The site on this bacterial IrrE N-terminal-like domain posed a mixed chemical problem: leucines, valines and methionines on its strands lay beside loops rich in aspartate and glutamate. A nanobody had to cover nonpolar surface without stranding nearby carboxylates away from water or hydrogen-bond partners.

Target: MIAANYTYAREMARKILKKHKINEVPTNLQVICESLGLEYVELDDPDELDGMILELDGTRVAMLNKAKPFVRARFTLAHELGHIFLNHDKREFYDAEVAREYGEDMPENAKPPKEQEADAFASELLIPVEQLKKYQSDLKNPDKLAGIFQVSKPAMTIAIANFFGSARNFR

Starting nanobody: QVQLVESGGGLVQPGGSLRLSCAASRSLSRFLIVGWYRQAPGKERESVASHVTDSYIKYADSVKGRFTISRDNAKNTVYLQMNSLKPEDTAVYYCTTFKAKTGEESWGQGTQVTVSS

Folding the sequences together gives this model.
Amino acid sequence: MIAANYTYAREMARKILKKHKINEVPTNLQVICESLGLEYVELDDPDELDGMILELDGTRVAMLNKAKPFVRARFTLAHELGHIFLNHDKREFYDAEVAREYGEDMPENAKPPKEQEADAFASELLIPVEQLKKYQSDLKNPDKLAGIFQVSKPAMTIAIANFFGSARNFR
Amino acid sequence: QVQLVESGGGLVQPGGSLRLSCAASRSLSRFLIVGWYRQAPGKERESVASHVTDSYIKYADSVKGRFTISRDNAKNTVYLQMNSLKPEDTAVYYCTTFKAKTGEESWGQGTQVTVSS
Repeated sequence: MIAANYTYAREMARKILKKHKINEVPTNLQVICESLGLEYVELDDPDELDGMILELDGTRVAMLNKAKPFVRARFTLAHELGHIFLNHDKREFYDAEVAREYGEDMPENAKPPKEQEADAFASELLIPVEQLKKYQSDLKNPDKLAGIFQVSKPAMTIAIANFFGSARNFR
Repeated sequence: QVQLVESGGGLVQPGGSLRLSCAASRSLSRFLIVGWYRQAPGKERESVASHVTDSYIKYADSVKGRFTISRDNAKNTVYLQMNSLKPEDTAVYYCTTFKAKTGEESWGQGTQVTVSS
């Protein structure tokens, strides 16, 4: 059975956060993008993608589209970083088309394993377990935590569920 | 779908200057990248300059310091200022645009630049 390697994806996200000494929330994606040699660019175009990483003809940029919902654009960019750090075989020119094809509205278990890994990477990057431990008294308040971490409520809810699942499996 | 019309080419002596213009039929702000390519006879087409934002502009090594791309969104025009021209700059120059959401590239018909004594 070919399944997503969630442990590897989350561990890679934690490694990247530690490497860049990112100890605050919301996670600073610009520092991570620049570490890859990507120019961090803000876009303001309702007819463009939420976020993307483009390497084409010597152009190397990471883009966040402020014409789109901010938390959605952040997750999309973190997801594309996941493909890079997890060494997924994708062309950057069409990264956004691939992401749309797999759909953020698609149930997670219906996505290809590499998309599930990129989602797990993005969730851990934006909602680090070490930061979530610091907010344990607020775990019943996903709306509050979503605001603190600057992620969507569904993303926070999934992260909290995964946090409890990991704790249960300790024994 | 966007129409691009280049102008400003011509014959110039080595060391001279030319300013290429590219008029777009739609707002340039809707395109992620605008740029210039060139193709000399018998050679492959090559990127000359690419503009993503004012803080990210990329030039071919052979033209750095001599060529400057700029974008005037108010006039829907992109420019290529070419200074210190050399015979090896002789080519047809094409204006290009790229929209990341669709992967669509658009190209103008080209303008001839000839640098000769």

All structures and outcomes here were computed, and nothing was measured in a lab. Numbering runs sequentially along each chain, with no antibody scheme. Every mutation was in the binder, and each variant was compared with the incumbent, the best design up to then.

## Variant 1: positions 32 and 58

Leucine 32 to methionine with lysine 58 to glycine was strongly disfavored by the calculation. In CDR1, Leu32 had rested against target Met52 and Met63, while Lys58 in CDR2 only grazed the target. No reliable pose emerged, and the loss could not be assigned to either mutation.

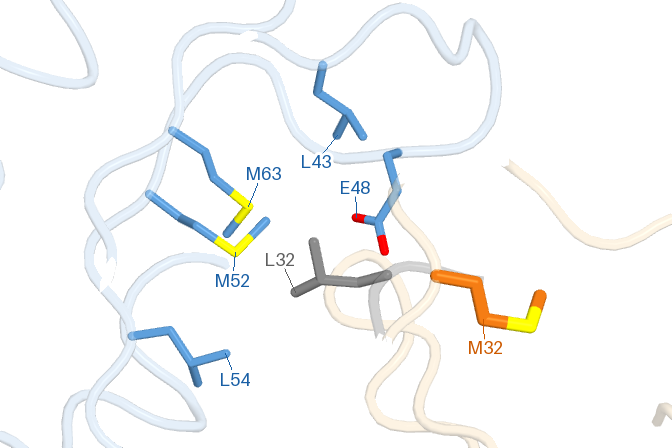
Leucine 32 to methionine, overlaid on the earlier pose near target Met52 and Met63, with the old side chain gray, the new orange and target residues blue. In every panel, a dashed line is a polar contact in that particular model; the discussion ignores those that don't recur across predictions.

## Variant 2: positions 32 and 100

Leucine 32 to isoleucine plus alanine 100 to proline scored far below the incumbent, with no dependable pose. Ala100 in CDR3 had made a backbone hydrogen bond to target Glu48 and touched target Met52. Proline lacks an amide hydrogen and could have broken that bond, though isoleucine's different branching may also have mattered.

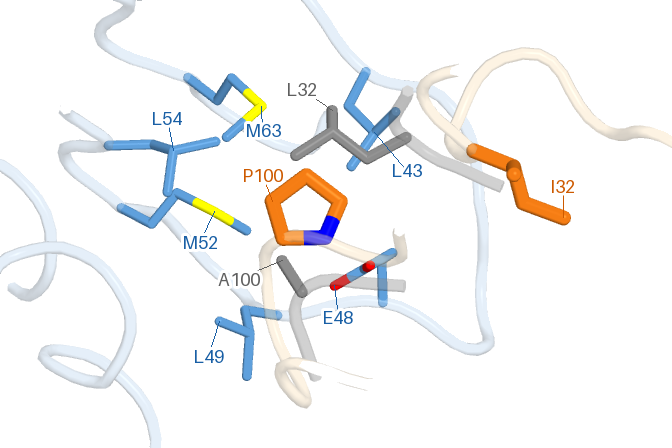
Alanine 100 to proline and leucine 32 to isoleucine, overlaid on the earlier pose near target Glu48, Met52 and Met63.

## Variant 3: positions 100 and 102

Predicted binding was weaker with alanine 100 to threonine and threonine 102 to lysine, and the pose was uncertain. Binder Thr102 had merely brushed target Glu97. A branched residue at 100 might have crowded target Met52, but that mutation was not isolated.

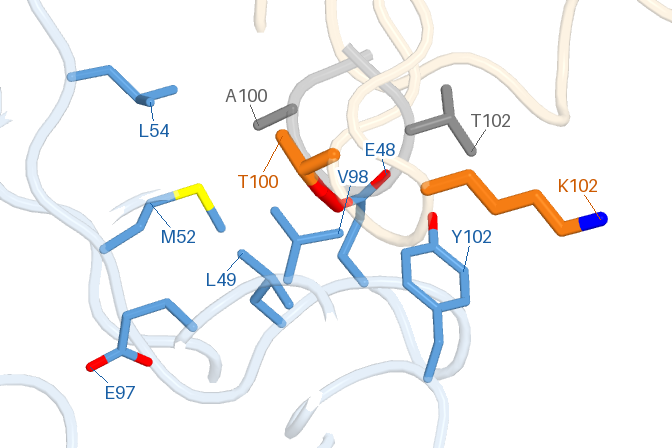
Alanine 100 to threonine and threonine 102 to lysine near target Glu48, Met52 and Glu97.

## Variant 4: position 56

Tyrosine 56 to glutamate was predicted to be deleterious, and the binder could not be placed reliably. This CDR2 ring had lain against target Glu39 and Val61. Glutamate probably sacrificed that packing while bringing one carboxylate near another.

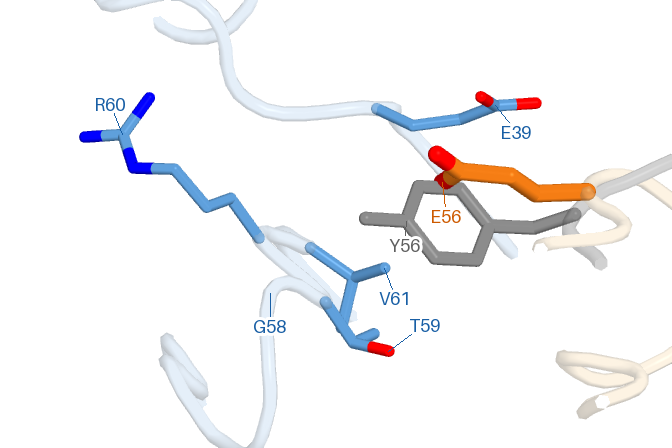
Tyrosine 56 to glutamate near target Glu39 and Val61.

## Variant 5: positions 56 and 98

The calculation heavily disfavored tyrosine 56 to serine with phenylalanine 98 to methionine, finding no convincing pose. Phe98 in CDR3 had contacted target Leu54, Leu56 and Phe93. Two aromatic rings went at once, so either loss could have been responsible.

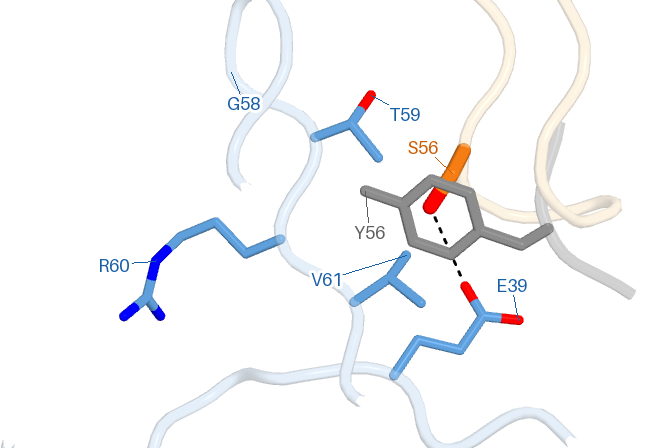
Tyrosine 56 to serine near target Glu39 and Val61.

## Variant 6: positions 29 and 98

Serine 29 to tyrosine with phenylalanine 98 to leucine scored below the incumbent. Ser29 in CDR1 had skimmed target Asp45, and tyrosine found no lasting partner. Leu98 hardly reached target Leu54. The pose moved and binder Tyr56 gained target Leu56, apparently too little compensation.

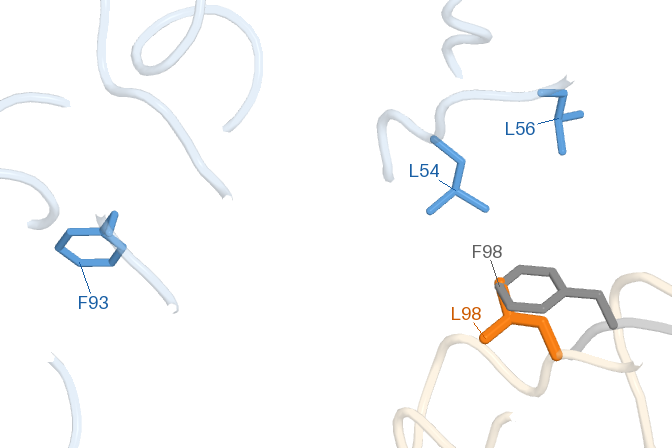
Phenylalanine 98 to leucine near target Leu54, Leu56 and Phe93.

## Variant 7: positions 30 and 55

Arginine 30 to serine with serine 55 to valine was predicted to be beneficial, and both were carried forward. Neither residue at 30 engaged the target steadily. Val55 in CDR2 packed against target Val41, where serine had made no stable contact, and a shifted pose brought binder Tyr56 onto target Leu56. Added nonpolar packing was a plausible cause, though neither mutation was tested alone.

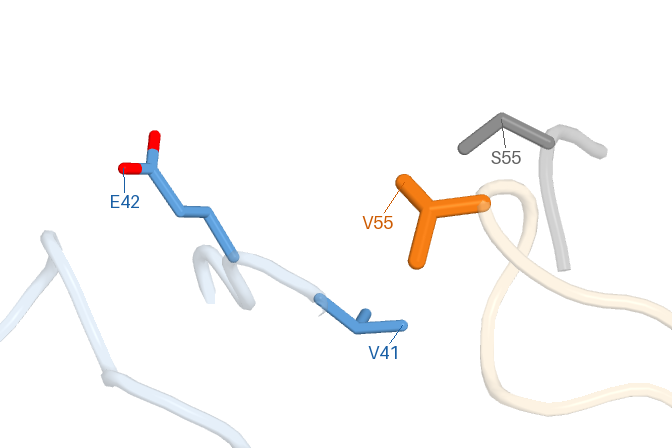
Serine 55 to valine near target Val41 and Glu42, with the old binder overlaid on the new pose.

## Variant 8: positions 32 and 103

Leucine 32 to tryptophan with glycine 103 to arginine gave much weaker predicted binding and no trustworthy pose. Binder Leu32 had by then nestled among target Leu43, Glu48, Met52 and Met63, whereas Gly103 in CDR3 had no regular partner. An indole may have been too bulky there, although arginine could have contributed.

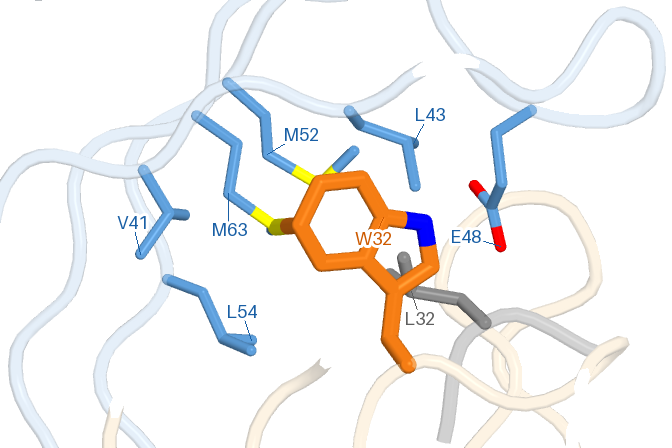
Leucine 32 to tryptophan among target Leu43, Glu48, Met52 and Met63.

## Variant 9: positions 32 and 56

Leucine 32 to lysine and tyrosine 56 to serine together fell far below the incumbent in the calculation, without a settled pose. Lysine would have brought charge into a largely nonpolar patch, and serine removed the ring covering target Glu39, Val41, Leu56 and Val61. Either could explain the result.

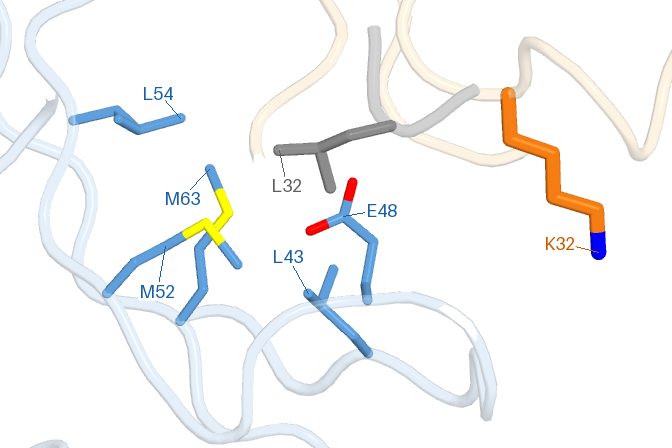
Leucine 32 to lysine, overlaid on the earlier pose near target Leu43, Met52 and Met63.

## Variant 10: position 58

The calculation favored lysine 58 to serine, giving a new incumbent. Lysine had touched target Asp57 and hydrogen-bonded to target Thr59. Serine instead bonded to target Asp57 and the backbone of target Leu56. Binder Ser47 and the backbone of binder Val48 also bonded to that aspartate, and binder Ile33 reached target Leu56.

The short hydroxyl side chain seemingly let this loop settle among hydrogen-bond partners, outweighing the loss of binder Val55's contact with target Val41 and binder Tyr56's with target Leu56.

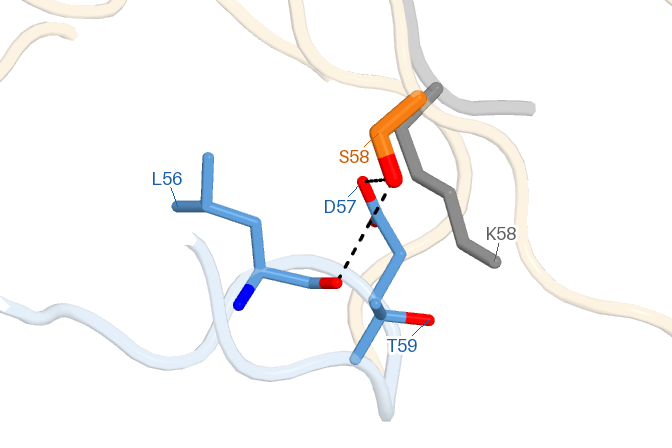
Lysine 58 to serine near target Leu56, Asp57 and Thr59.

## Variant 11: position 53

Threonine 53 to histidine was predicted to be strongly deleterious. This CDR2 threonine had grazed target Leu43, while histidine hydrogen-bonded to target Asp45. Binder Tyr37 gained a bond to target Asp57, but binder Ser47 lost its own. Binder Leu32 left target Glu48, and binder Ile33 traded target Leu56 for Leu54. The new bonds apparently did not repay that rearrangement.

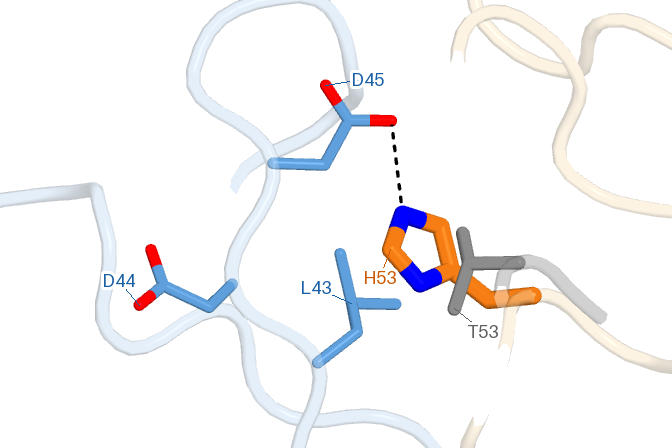
Threonine 53 to histidine near target Leu43 and Asp45.

## Variant 12: positions 50 and 53

Serine 50 to threonine with threonine 53 to histidine scored well below the incumbent, by a large margin. His53 again bonded to target Asp45, but Thr50 in CDR2 lacked serine's hydrogen bonds to target Asp57. The pose shifted, binder Ser47 and Val48 also lost their bonds to that aspartate, and binder Leu32 again left target Glu48.

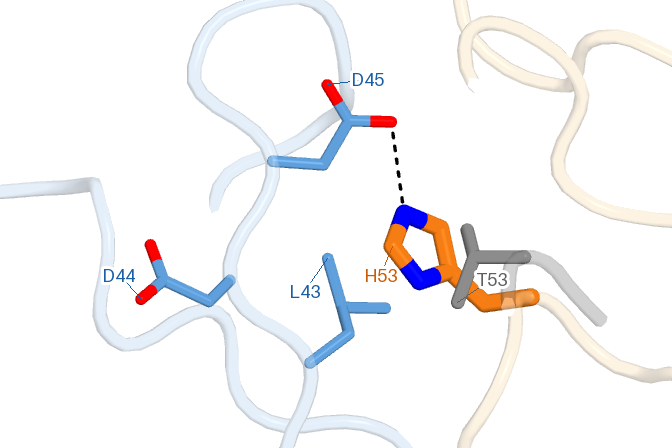
Threonine 53 to histidine beside target Leu43, Asp44 and Asp45.

## Variant 13: position 59

Tyrosine 59 to serine was predicted to be neutral and was not kept. Both CDR2 side chains only brushed target Asp57, suggesting that this ring contributed little to the interface.

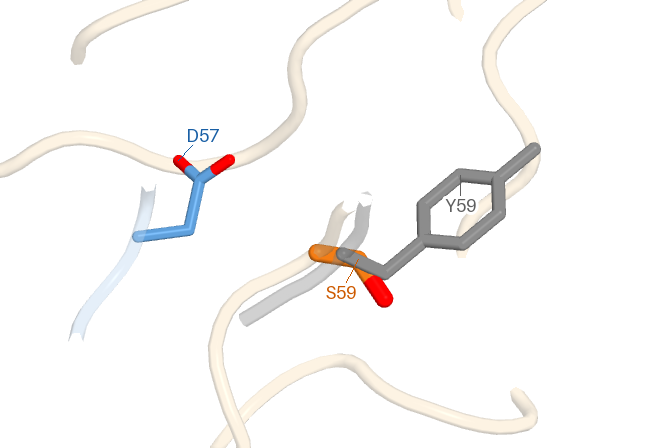
Tyrosine 59 to serine near target Asp57.

## Variant 14: position 103

Glycine 103 to asparagine scored level with the incumbent, which stayed. Asparagine lightly touched target Tyr94, and binder Phe98 gained packing against target Leu54, evidently without much effect.

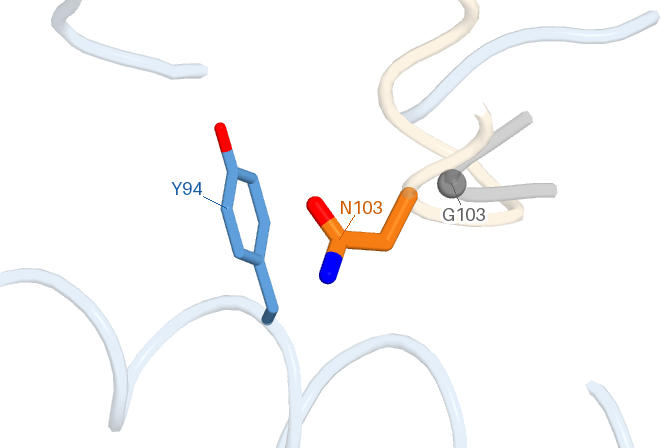
Glycine 103 to asparagine near target Tyr94.

## Variant 15: positions 50 and 53

With serine 50 to asparagine and threonine 53 to histidine, predicted binding was stronger, and the pair was adopted. Asn50 hydrogen-bonded to target Asp57 and His53 to target Asp45. Binder Tyr56 regained target Leu56, although the backbone bonds from binder Val48 to target Asp57 and from binder Ser58 to target Leu56 were lost.

Unlike in the earlier histidine variants, binder Leu32 kept target Glu48 and binder Ser47 kept its hydrogen bond. Asparagine made the difference alongside histidine, perhaps because its longer reach let both aspartates be engaged without strain. It was never tested alone.

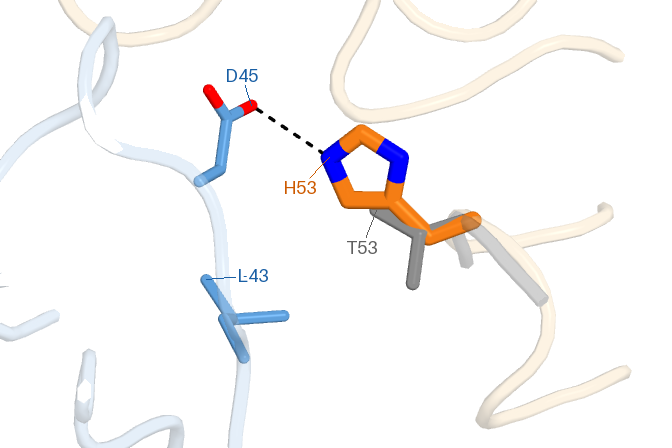
Threonine 53 to histidine near target Leu43 and Asp45.

## Variant 16: positions 29 and 102

Serine 29 to aspartate with threonine 102 to glycine left predicted binding about unchanged, and neither was retained. Only glancing contacts with target Asp45 and Tyr102 disappeared, consistent with both positions being peripheral.

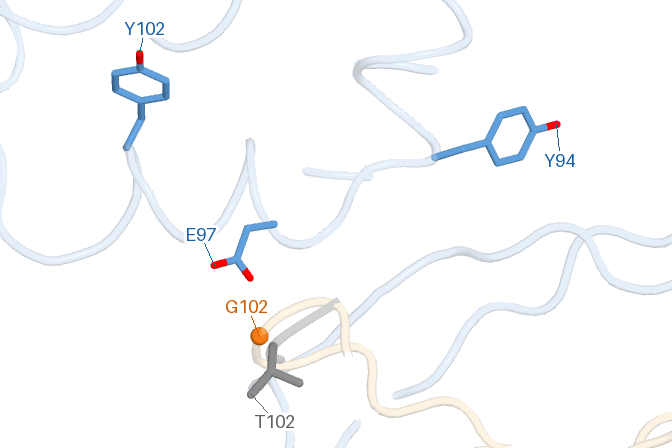
Threonine 102 to glycine near target Tyr94, Glu97 and Tyr102.

## Variant 17: positions 56 and 98

The calculation was indifferent to tyrosine 56 to phenylalanine with phenylalanine 98 to tryptophan, so the incumbent stood. Phe56 kept tyrosine's contacts, suggesting that the hydroxyl was dispensable. Trp98 packed against target Leu54, which phenylalanine by then scarcely touched, with no net gain.

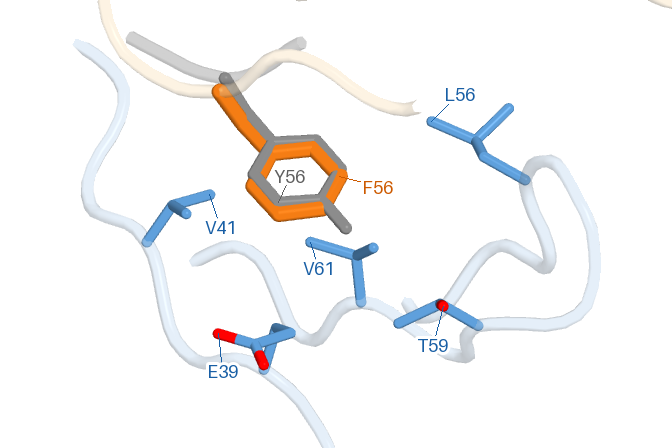
Tyrosine 56 to phenylalanine against target Glu39, Val41, Leu56 and Val61.

## What the predictions favored

The best design was variant 15, carrying Ser30, Asn50, His53, Val55 and Ser58. It scored far above the start, with a confidently modelled interface.

Final nanobody: QVQLVESGGGLVQPGGSLRLSCAASRSLSSFLIVGWYRQAPGKERESVANHVHDVYISYADSVKGRFTISRDNAKNTVYLQMNSLKPEDTAVYYCTTFKAKTGEESWGQGTQVTVSS

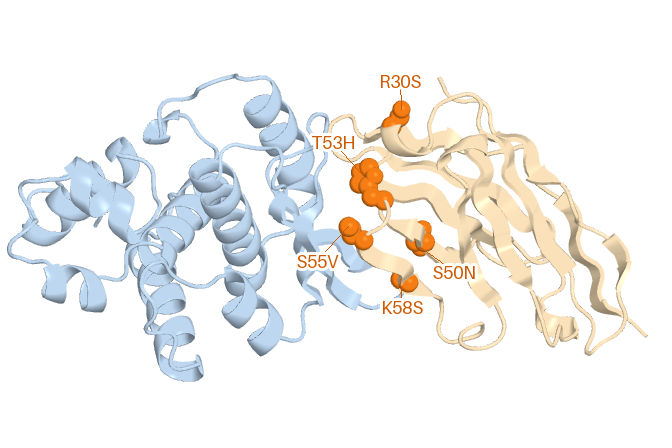
The final complex, with the target pale blue, the binder pale orange and side chains differing from the start as orange spheres.

The predictions favored nonpolar cover for the strands: leucine at binder 32 against target Leu43, Met52 and Met63, and an aromatic ring at binder 56 over target Val41, Leu56 and Val61. Binder Ile33 and Val52 added packing but were never varied.

At the acidic loops, they favored neutral hydrogen-bond donors, with binder Ser47, Asn50 and Ser58 around target Asp57. Binder His53 at target Asp45 was favored only in company with Asn50. In CDR3, Lys99 formed a salt bridge with target Asp47, while the backbones of Ala100 and Lys101 held target Glu48.

They argued against an acidic or small residue at binder 56 and against replacing Leu32 or Ala100, although all but the acidic case rested on paired mutations. They also warned against gaining one hydrogen bond at the expense of established contacts elsewhere.